# Fitting a nanobody to a ParE-like toxin domain

How can a binder cover exposed greasy side chains without stranding the polar groups beside them? This site poses that problem by mixing leucine, proline and aromatic rings with histidines, lysines and backbone that needs hydrogen-bond partners. It belongs to a ParE-like toxin domain-containing protein from a Poribacteria bacterium, and the binder is a 118-residue nanobody. All structures are computed, and designs are judged by predicted interface quality, with no affinity measured.

Target sequence: MNNSQFEHIRNQKFITLLRKLPTHIQRRAAKQFQILQDHPLYPSLHFKKVSGLWSLRITDDYRALGYEENGTIIWFWIGKHDEYERRI

Starting nanobody: EVQLVESGGGLVQPGGSLRLSCAASDYLVRIDDAGWYRQAPGKGREFVAAIFGGGSTLYADSVKGRFTISRDNSKNTVYLQMNSLRAEDTAVYYCAATFEDDPDTLYWGQGTQVTVSS

The two are predicted to dock like this:
């Protein structure tokens, strides 16, 4: 089993936002987080820190944001790219 | 035809240190995001550490506090300082990086062997 993992938590705010999105975006988000767990440099993730927040690409039109706390990334937001641009 | 070239692997006793280096073969192609993965015999490749273009770093839990990733942009080189090495750190270590002019492609080195044995 995996011996070296960094921890990702999707908090209740994130889950509430996720459930409002189209089903295909929800499936894509689940896939992107599975890849992120084992392969943070996978290019389609565009996983990087921007303006003090961790950013993850779900699709061309959707992004997720997280903040780091004690070696864990807490994902608190997911939404459209237009709103992402206003938050970073 | 840009290649990533790893160096610095070798045989070391438990508790010892090694420093791995990773440089692009074409000096004009600037490394953006980079990191290290490792693969032990009979196991899958696992993430070790990353350093991003903006300077942020990320470490696997198994190496936190023992390994430090860094970069020297003037040399277009990424480093992994490995301290307090353990037998379970034995693996082939692979450098992986994206380049600024091709950010959607991840390039891999050919690997450097690290062996921790008493």
């Amino acid at each position: 089993m995996n011996n070296s993992q960094f921890e990702h938590i999707r908090n209740q705010k994130f889950i509430t936002l996720l459930r409002k999105l189209p089903t295909h975006i929800q499936r894509r988000a689940a896939k992107q987080f599975q890849i992120l767990q084992d392969h943070p440099l996978y290019p389609s993730l565009h996983f990087k820190k921007v303006s003090g927040l961790w950013s993850l690409r779900i699709t061309d039109d959707y992004r997720a944001l997280g903040y780091e706390e004690n070696g864990t990334i807490i994902w608190f937001w997911i939404g459209k790219h237009d709103e992402y641009e206003r938050r970073i | 035809e840009v290649q990533l070239v790893e160096s610095g692997g070798g045989l070391v006793q438990p508790g010892g240190s090694l420093r791995l280096s990773c440089a692009a073969s074409d000096y004009l192609v600037r490394i953006d995001d980079a990191g290290w993965y490792r693969q032990a015999p009979g196991k899958g490749r696992e993430f070790v550490a990353a350093i991003f273009g903006g300077g942020s770093t990320l470490y696997a839990d198994s190496v936190k506090g023992r390994f430090t990733i860094s970069r020297d942009n003037s040399k277009n080189t990424v480093y992994l300082q490995m301290n307090s090495l353990r037998a379970e750190d034995t693996a082939v270590y692979y450098c992986a990086a994206t380049f600024e002019d091709d950010p959607d492609t991840l390039y891999w080195g050919q690997g450097t062997q690290v062996t921790v044995s008493s």

Numbering runs sequentially along each chain and follows no antibody scheme. Replacements are always in the nanobody, whose variable loops are CDR1, CDR2 and CDR3. Each design is built from, and compared with, the best design so far.

## Ala96Ile + Thr105Trp + Leu106Met

In CDR3, Leu106 rests against target Leu41 and Pro43, while Ala96 grazes that leucine and Thr105 that proline. The design underperforms badly in silico. No reliable binding pose emerges, so there are no new contacts to inspect. Added bulk may crowd this hydrophobic patch.

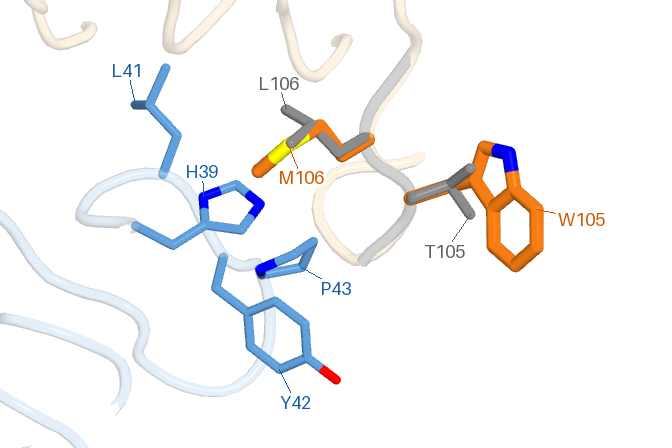
Leu106Met and Thr105Trp overlaid on the earlier pose near target Leu41 and Pro43, with old side chains gray, new ones orange and target residues blue. These views use one predicted model apiece and draw its polar contacts as dashes; only those that persist from model to model count as bonds in the text.

## Gly35Leu + Thr57Asn + Tyr59Phe

Gly35 in CDR1 skims target Leu41. In CDR2, Thr57 has no stable partner and Tyr59 brushes target Phe6. This combination underperforms by a wide margin and cannot be placed with confidence. Leucine may need room that glycine leaves for the target, although the other replacements could also be responsible.

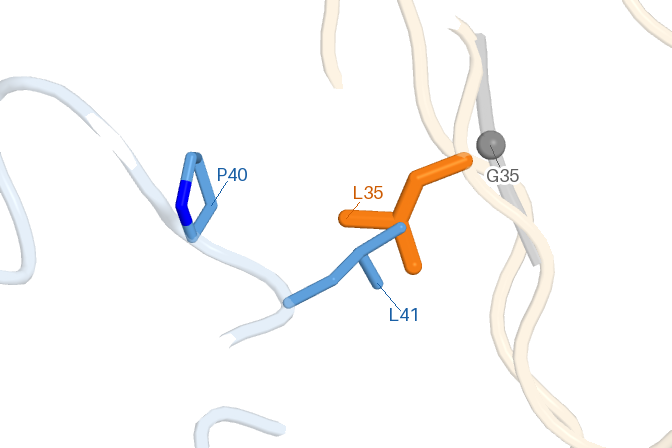
Gly35Leu overlaid on the earlier pose beside target Pro40 and Leu41.

## Phe52Met + Thr57Leu + Thr105Arg

Phe52 in CDR2 lies against target Leu41, Phe47 and Trp54. Thr57 is unengaged, and Thr105 just reaches target Pro43. In silico, the design underperforms.

Met52 keeps the ring's partners, while Leu57 and Arg105 make only glancing contacts. Elsewhere, hydrogen bonds vanish between framework Tyr37 and target His39, and between CDR3 Asp104 and target His46. A flexible methionine may seat the binder less precisely than a ring.

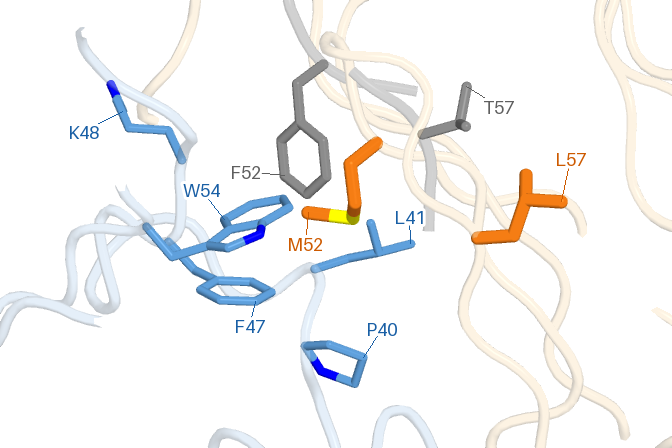
Phe52Met and Thr57Leu with target Leu41, Phe47 and Trp54.

## Ala34Gly + Leu58Met + Thr98Ser

Leu58 in CDR2 covers target Phe6 and Pro40. Ala34 in CDR1 grazes target Leu41, and Thr98 in CDR3 has no lasting contact. The starting nanobody outperforms this design.

Met58 additionally reaches target Phe47, but the binder's Tyr37 loses its hydrogen bond to target His39. Trimming positions 34 and 98 may loosen the loops' support, so methionine cannot be judged separately.

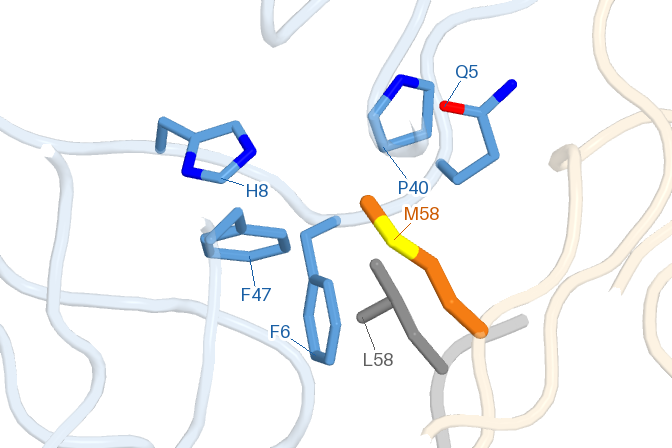
Leu58Met near target Phe6, Pro40 and Phe47.

## Leu58Val + Ala96Ser

Here Leu58, over target Phe6 and Pro40, is shortened, and Ala96, near target Leu41, gains a hydroxyl. The result underperforms severely, with no dependable pose. Valine may lack the necessary reach, or serine may disturb a snug nonpolar position.

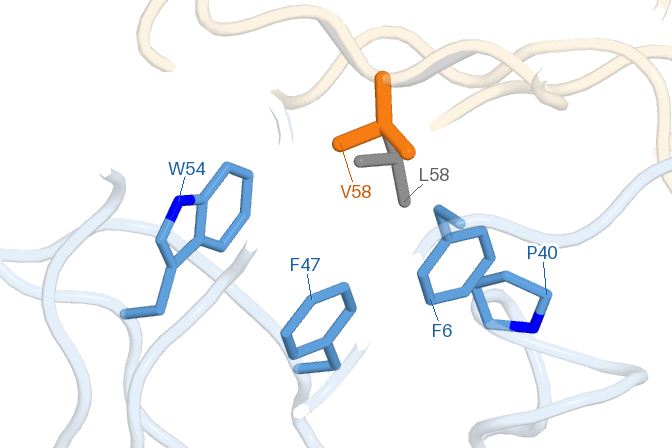
Leu58Val overlaid on the earlier pose near target Phe6 and Pro40.

## Asp33His + Ser56Gly

Asp33 in CDR1 lightly contacts target Leu41, and Ser56 in CDR2 leans on target Lys49 and Trp54. The pair outperforms the start in silico and becomes the best design so far.

His33 brushes target Leu41, Phe47 and Lys48, while Gly56 only skims serine's former partners. These faint contacts explain little. Removing a charge beside leucine, or letting CDR2 bend more freely, could help.

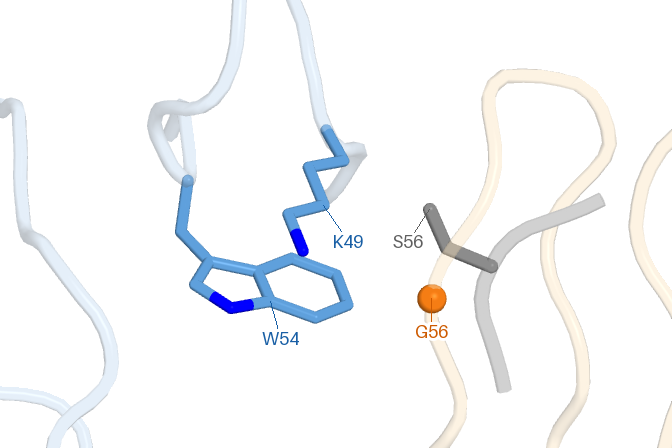
Ser56Gly beside target Lys49 and Trp54.

## Leu58Ala + Leu106Ser

Both leucines cover nonpolar target surface: Leu58 at Phe6 and Pro40, and Leu106 at Leu41 and Pro43. Shrinking them gives a design that greatly underperforms and has no convincing pose. Lost hydrophobic burial is the likely cause, though the share of each position is unknown.

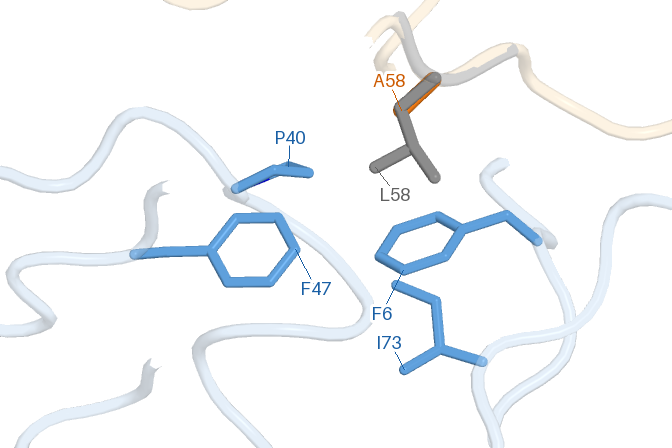
Leu58Ala overlaid on the earlier pose near target Phe6, Pro40 and Phe47.

## Ala96Ile + Pro103Trp

These CDR3 residues sit at the margin of contact, Ala96 by target Leu41 and Pro103 by target Pro43. The design underperforms heavily in silico, and its placement is unreliable. Both isoleucine and serine at 96 have now accompanied loss of the pose, suggesting a preference for alanine, though neither is tested alone.

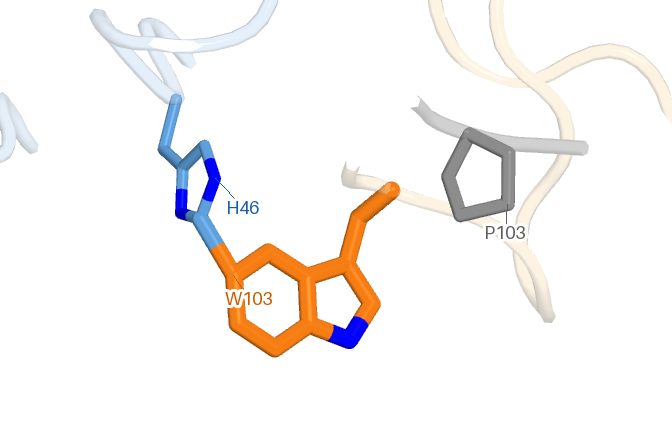
Pro103Trp near target His46.

## Asp32Tyr + Ala34Phe + Leu58Met

Asp32 in CDR1 has no regular partner, Ala34 grazes target Leu41, and Leu58 sits on target Phe6 and Pro40. Together the replacements outperform the best design so far, and all are carried forward.

The pose shifts. Tyr32 lies against target Lys48 and hydrogen-bonds to the backbone of target Lys49. Met58 meets target His8, Gln37 and Pro40, while Phe34 still only grazes target Leu41. The binder's His33 now packs against that leucine and bonds to the backbone of target Phe47.

In exchange, the binder's Phe52 leaves target Leu41 for Phe6, and its Tyr37 loses packing on target His39 and a bond to the Leu41 backbone. Since Met58 also appeared in an underperforming design, the gain probably depends on the combination, with CDR1 now gripping a target strand.

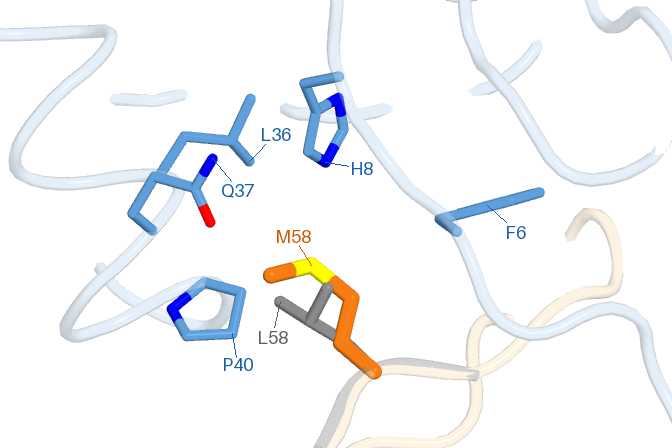
Leu58Met near target His8, Gln37 and Pro40, with the old binder overlaid on the new pose.

## Thr57Glu + Ala97Ile

In the shifted pose, Thr57 pairs backbone to backbone with target Ser4 and Phe6, and its hydroxyl also bonds to the Ser4 backbone. Ala97 in CDR3 skims target Leu41. In silico, this design underperforms by a long way.

Glu57 keeps only the pairing with Phe6, and Ile97 has no stable contact. The binder's Tyr59 gains a backbone bond to target Gln5, but Met58 leaves target His8. Glutamate probably cannot mimic threonine's short-range hydroxyl bond.

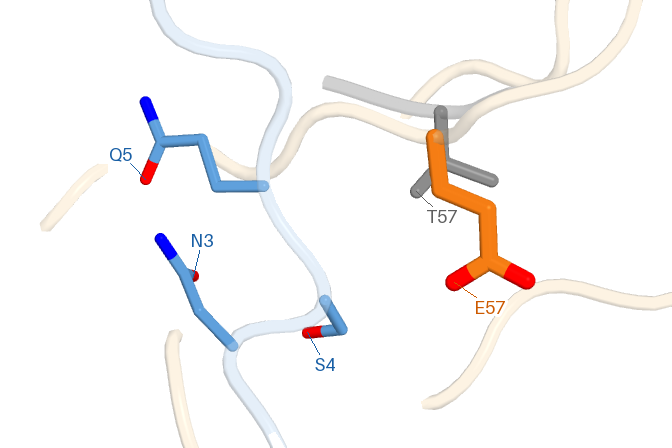
Thr57Glu beside target Asn3, Ser4 and Gln5.

## Tyr32Ile + Gly55Gln

Tyr32 engages target Lys48 and the Lys49 backbone, while Gly55 in CDR2 brushes target Asn3, Phe6 and Trp54. The best design so far strongly outperforms this variant.

Ile32 loses steady contact, and Gln55 merely grazes target Ser4. A salt bridge from framework Lys64 to target Glu7 also disappears, although the binder's Tyr37 gains packing on target Leu41. Isoleucine lacks tyrosine's flat ring and hydroxyl, which plausibly accounts for part of the drop.

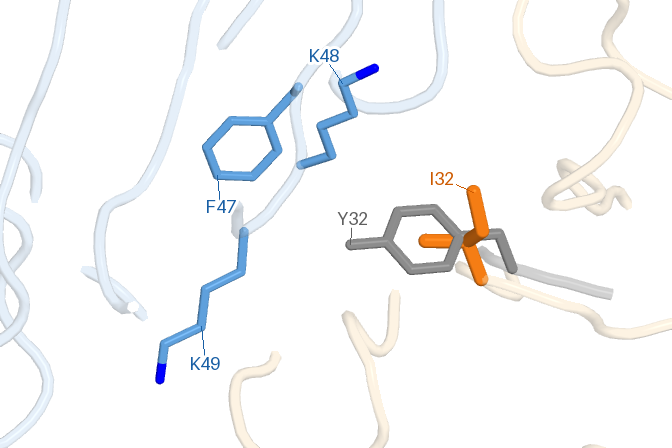
Tyr32Ile near target Phe47, Lys48 and Lys49.

## Gly55Phe + Thr57Val

Gly55 lies loosely by target Asn3, Phe6 and Trp54, and Thr57 bonds to the target backbone at Ser4 and Phe6. This pair underperforms sharply.

Val57 preserves the backbone pairing and packs against target Gln5, but cannot make the side-chain bond to Ser4. Phe55 adds no real packing. Valine is nearly threonine's shape, so the missing hydroxyl is a suspect, as is strain from replacing glycine.

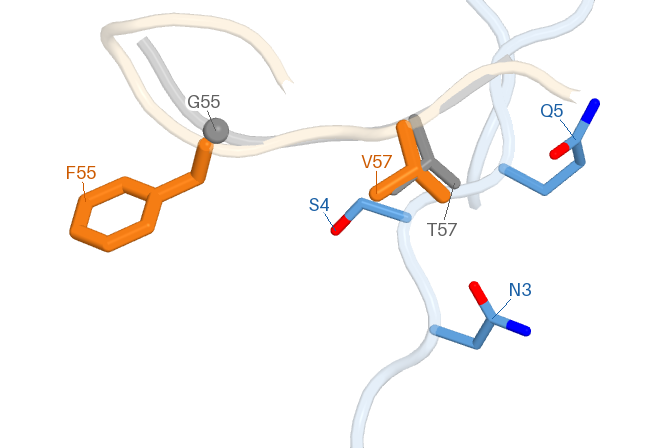
Thr57Val and Gly55Phe near target Asn3, Ser4 and Gln5.

## Gly35Ala + Gly56Thr + Thr105Val

All three positions touch the target lightly: Gly35 at Leu41, Gly56 at Asn3, Ser4 and Phe6, and Thr105 at Pro43. The design markedly underperforms in silico, leaving no trustworthy pose. Either glycine may provide clearance or a backbone shape that other residues resist. Leucine at 35 accompanied the same outcome.

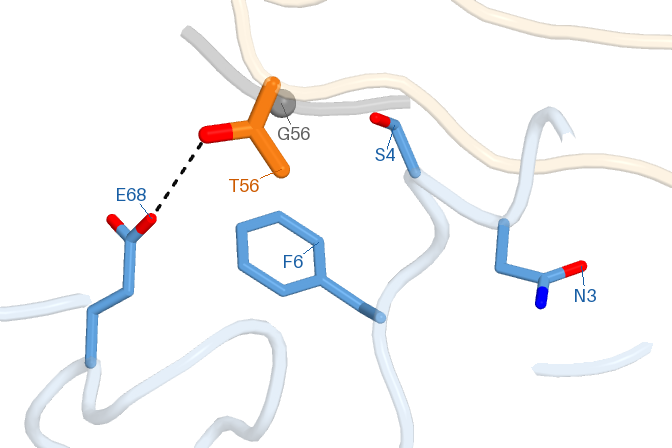
Gly56Thr near target Asn3, Ser4 and Phe6.

## Gly54His + Gly55Tyr + Tyr59Glu

In CDR2, Gly54 skims target Lys49 and Trp54, Gly55 skims target Asn3, Phe6 and Trp54, and Tyr59 rests on target Gln5. The variant underperforms by a large margin.

Tyr55 packs against target Lys49 and Trp54, and Tyr37 against target Leu41. However, His54 has no steady partner, Glu59 scarcely reaches target Gln5, and Thr57 loses its side-chain bond to target Ser4. New packing may not repay distortion of a glycine-rich turn.

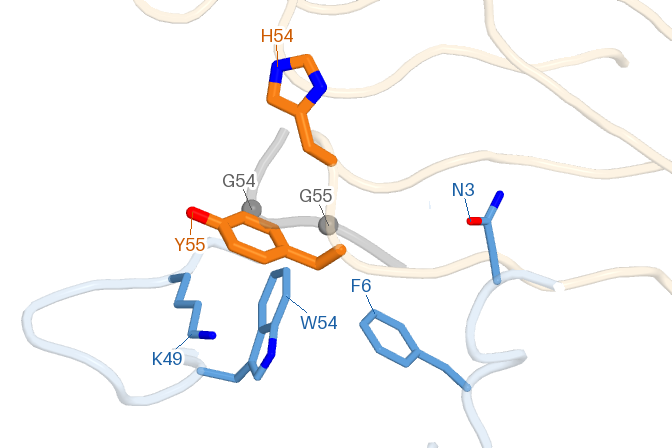
Gly55Tyr and Gly54His near target Lys49 and Trp54.

## Ala97Gln + Asp104Leu

Ala97 grazes target Leu41, and Asp104 hydrogen-bonds to target His46. In silico, the design substantially underperforms.

Leu104 packs against the histidine but cannot hydrogen-bond to it, which probably costs something. Gln97 has no lasting contact, and Met58 leaves target His8. That also happened with Ile97, hinting that bulk at 97 disturbs the binder's seating.

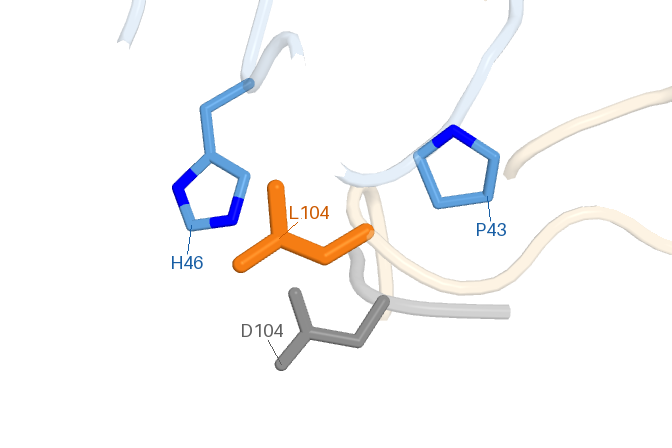
Asp104Leu beside target Pro43 and His46.

## Asp101Tyr + Pro103Glu

In CDR3, Asp101 has no stable target contact, and Pro103 brushes target Pro43. This design outperforms the best design so far and takes its place.

Glu103 packs against target His46 and Lys48, hydrogen-bonding to the histidine and forming a salt bridge with the lysine. A long acidic side chain suits this basic patch and is the likelier contributor. Tyr101 remains unengaged, though an indirect effect is possible.

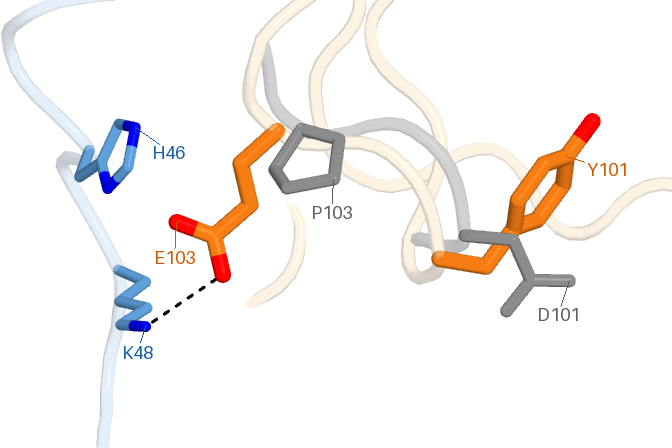
Pro103Glu and Asp101Tyr near target His46 and Lys48.

## His33Ile + Asp104Trp

His33 covers target Leu41 and bonds to the backbone of target Phe47, while Asp104 bonds to target His46. The design underperforms drastically, and no credible pose is found. Isoleucine has no side-chain hydrogen-bonding group, and tryptophan swaps a small acid for a bulky ring, so either could unseat the binder.

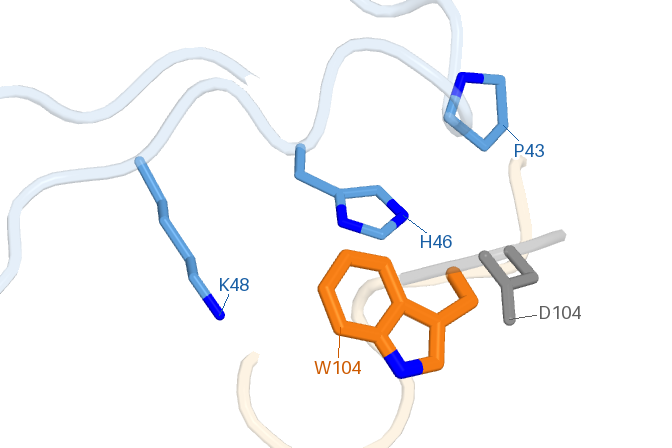
Asp104Trp near target Pro43, His46 and Lys48.

## The resulting nanobody

The best design overall carries Asp32Tyr + Asp33His + Ala34Phe + Ser56Gly + Leu58Met + Asp101Tyr + Pro103Glu. It far outperforms the start in silico, and its interface is predicted with confidence.

Final sequence: EVQLVESGGGLVQPGGSLRLSCAASDYLVRIYHFGWYRQAPGKGREFVAAIFGGGGTMYADSVKGRFTISRDNSKNTVYLQMNSLRAEDTAVYYCAATFEYDEDTLYWGQGTQVTVSS

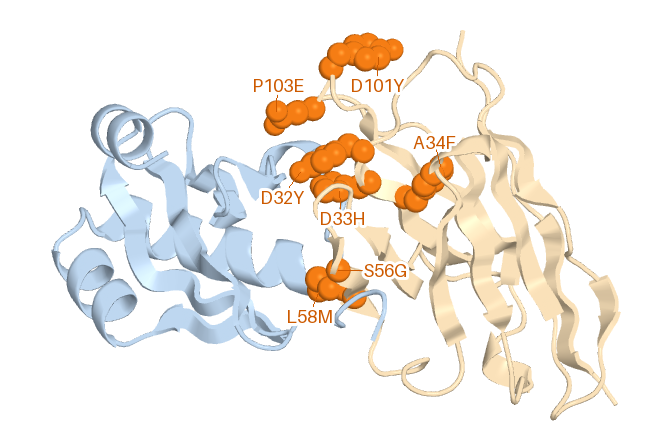
The whole final complex, with the target pale blue, the binder pale orange and side chains that differ from the start as orange spheres.

## What this target wants from a binder

The predictions favor substantial nonpolar side chains over the central patch. Phe52 covers target Phe6, Pro40 and Phe47, Met58 reaches target His8, Gln37 and Pro40, and Leu106 covers target Leu41 and Pro43. From the framework, the binder's Phe47 meets target Asp38 and Pro40, and Tyr37 bonds to target His39.

Around this patch, they favor precise polar partners. The rings of Tyr32 and His33 combine packing with bonds to the target backbone at Lys49 and Phe47, respectively. Thr57 supplies a hydroxyl and backbone pairing along the target's N-terminal segment, with Tyr59 on target Gln5. Acidic Glu103 and Asp104 serve the target's His46 and Lys48 patch, and Lys64 complements target Glu7.

The predictions argue against shortening 58 or 106, trading those hydrogen bonds for hydrophobic bulk, or replacing the glycines at 35 and 54 to 56 or the alanines at 96 and 97. Because every design changes several residues at once, these preferences remain inferences.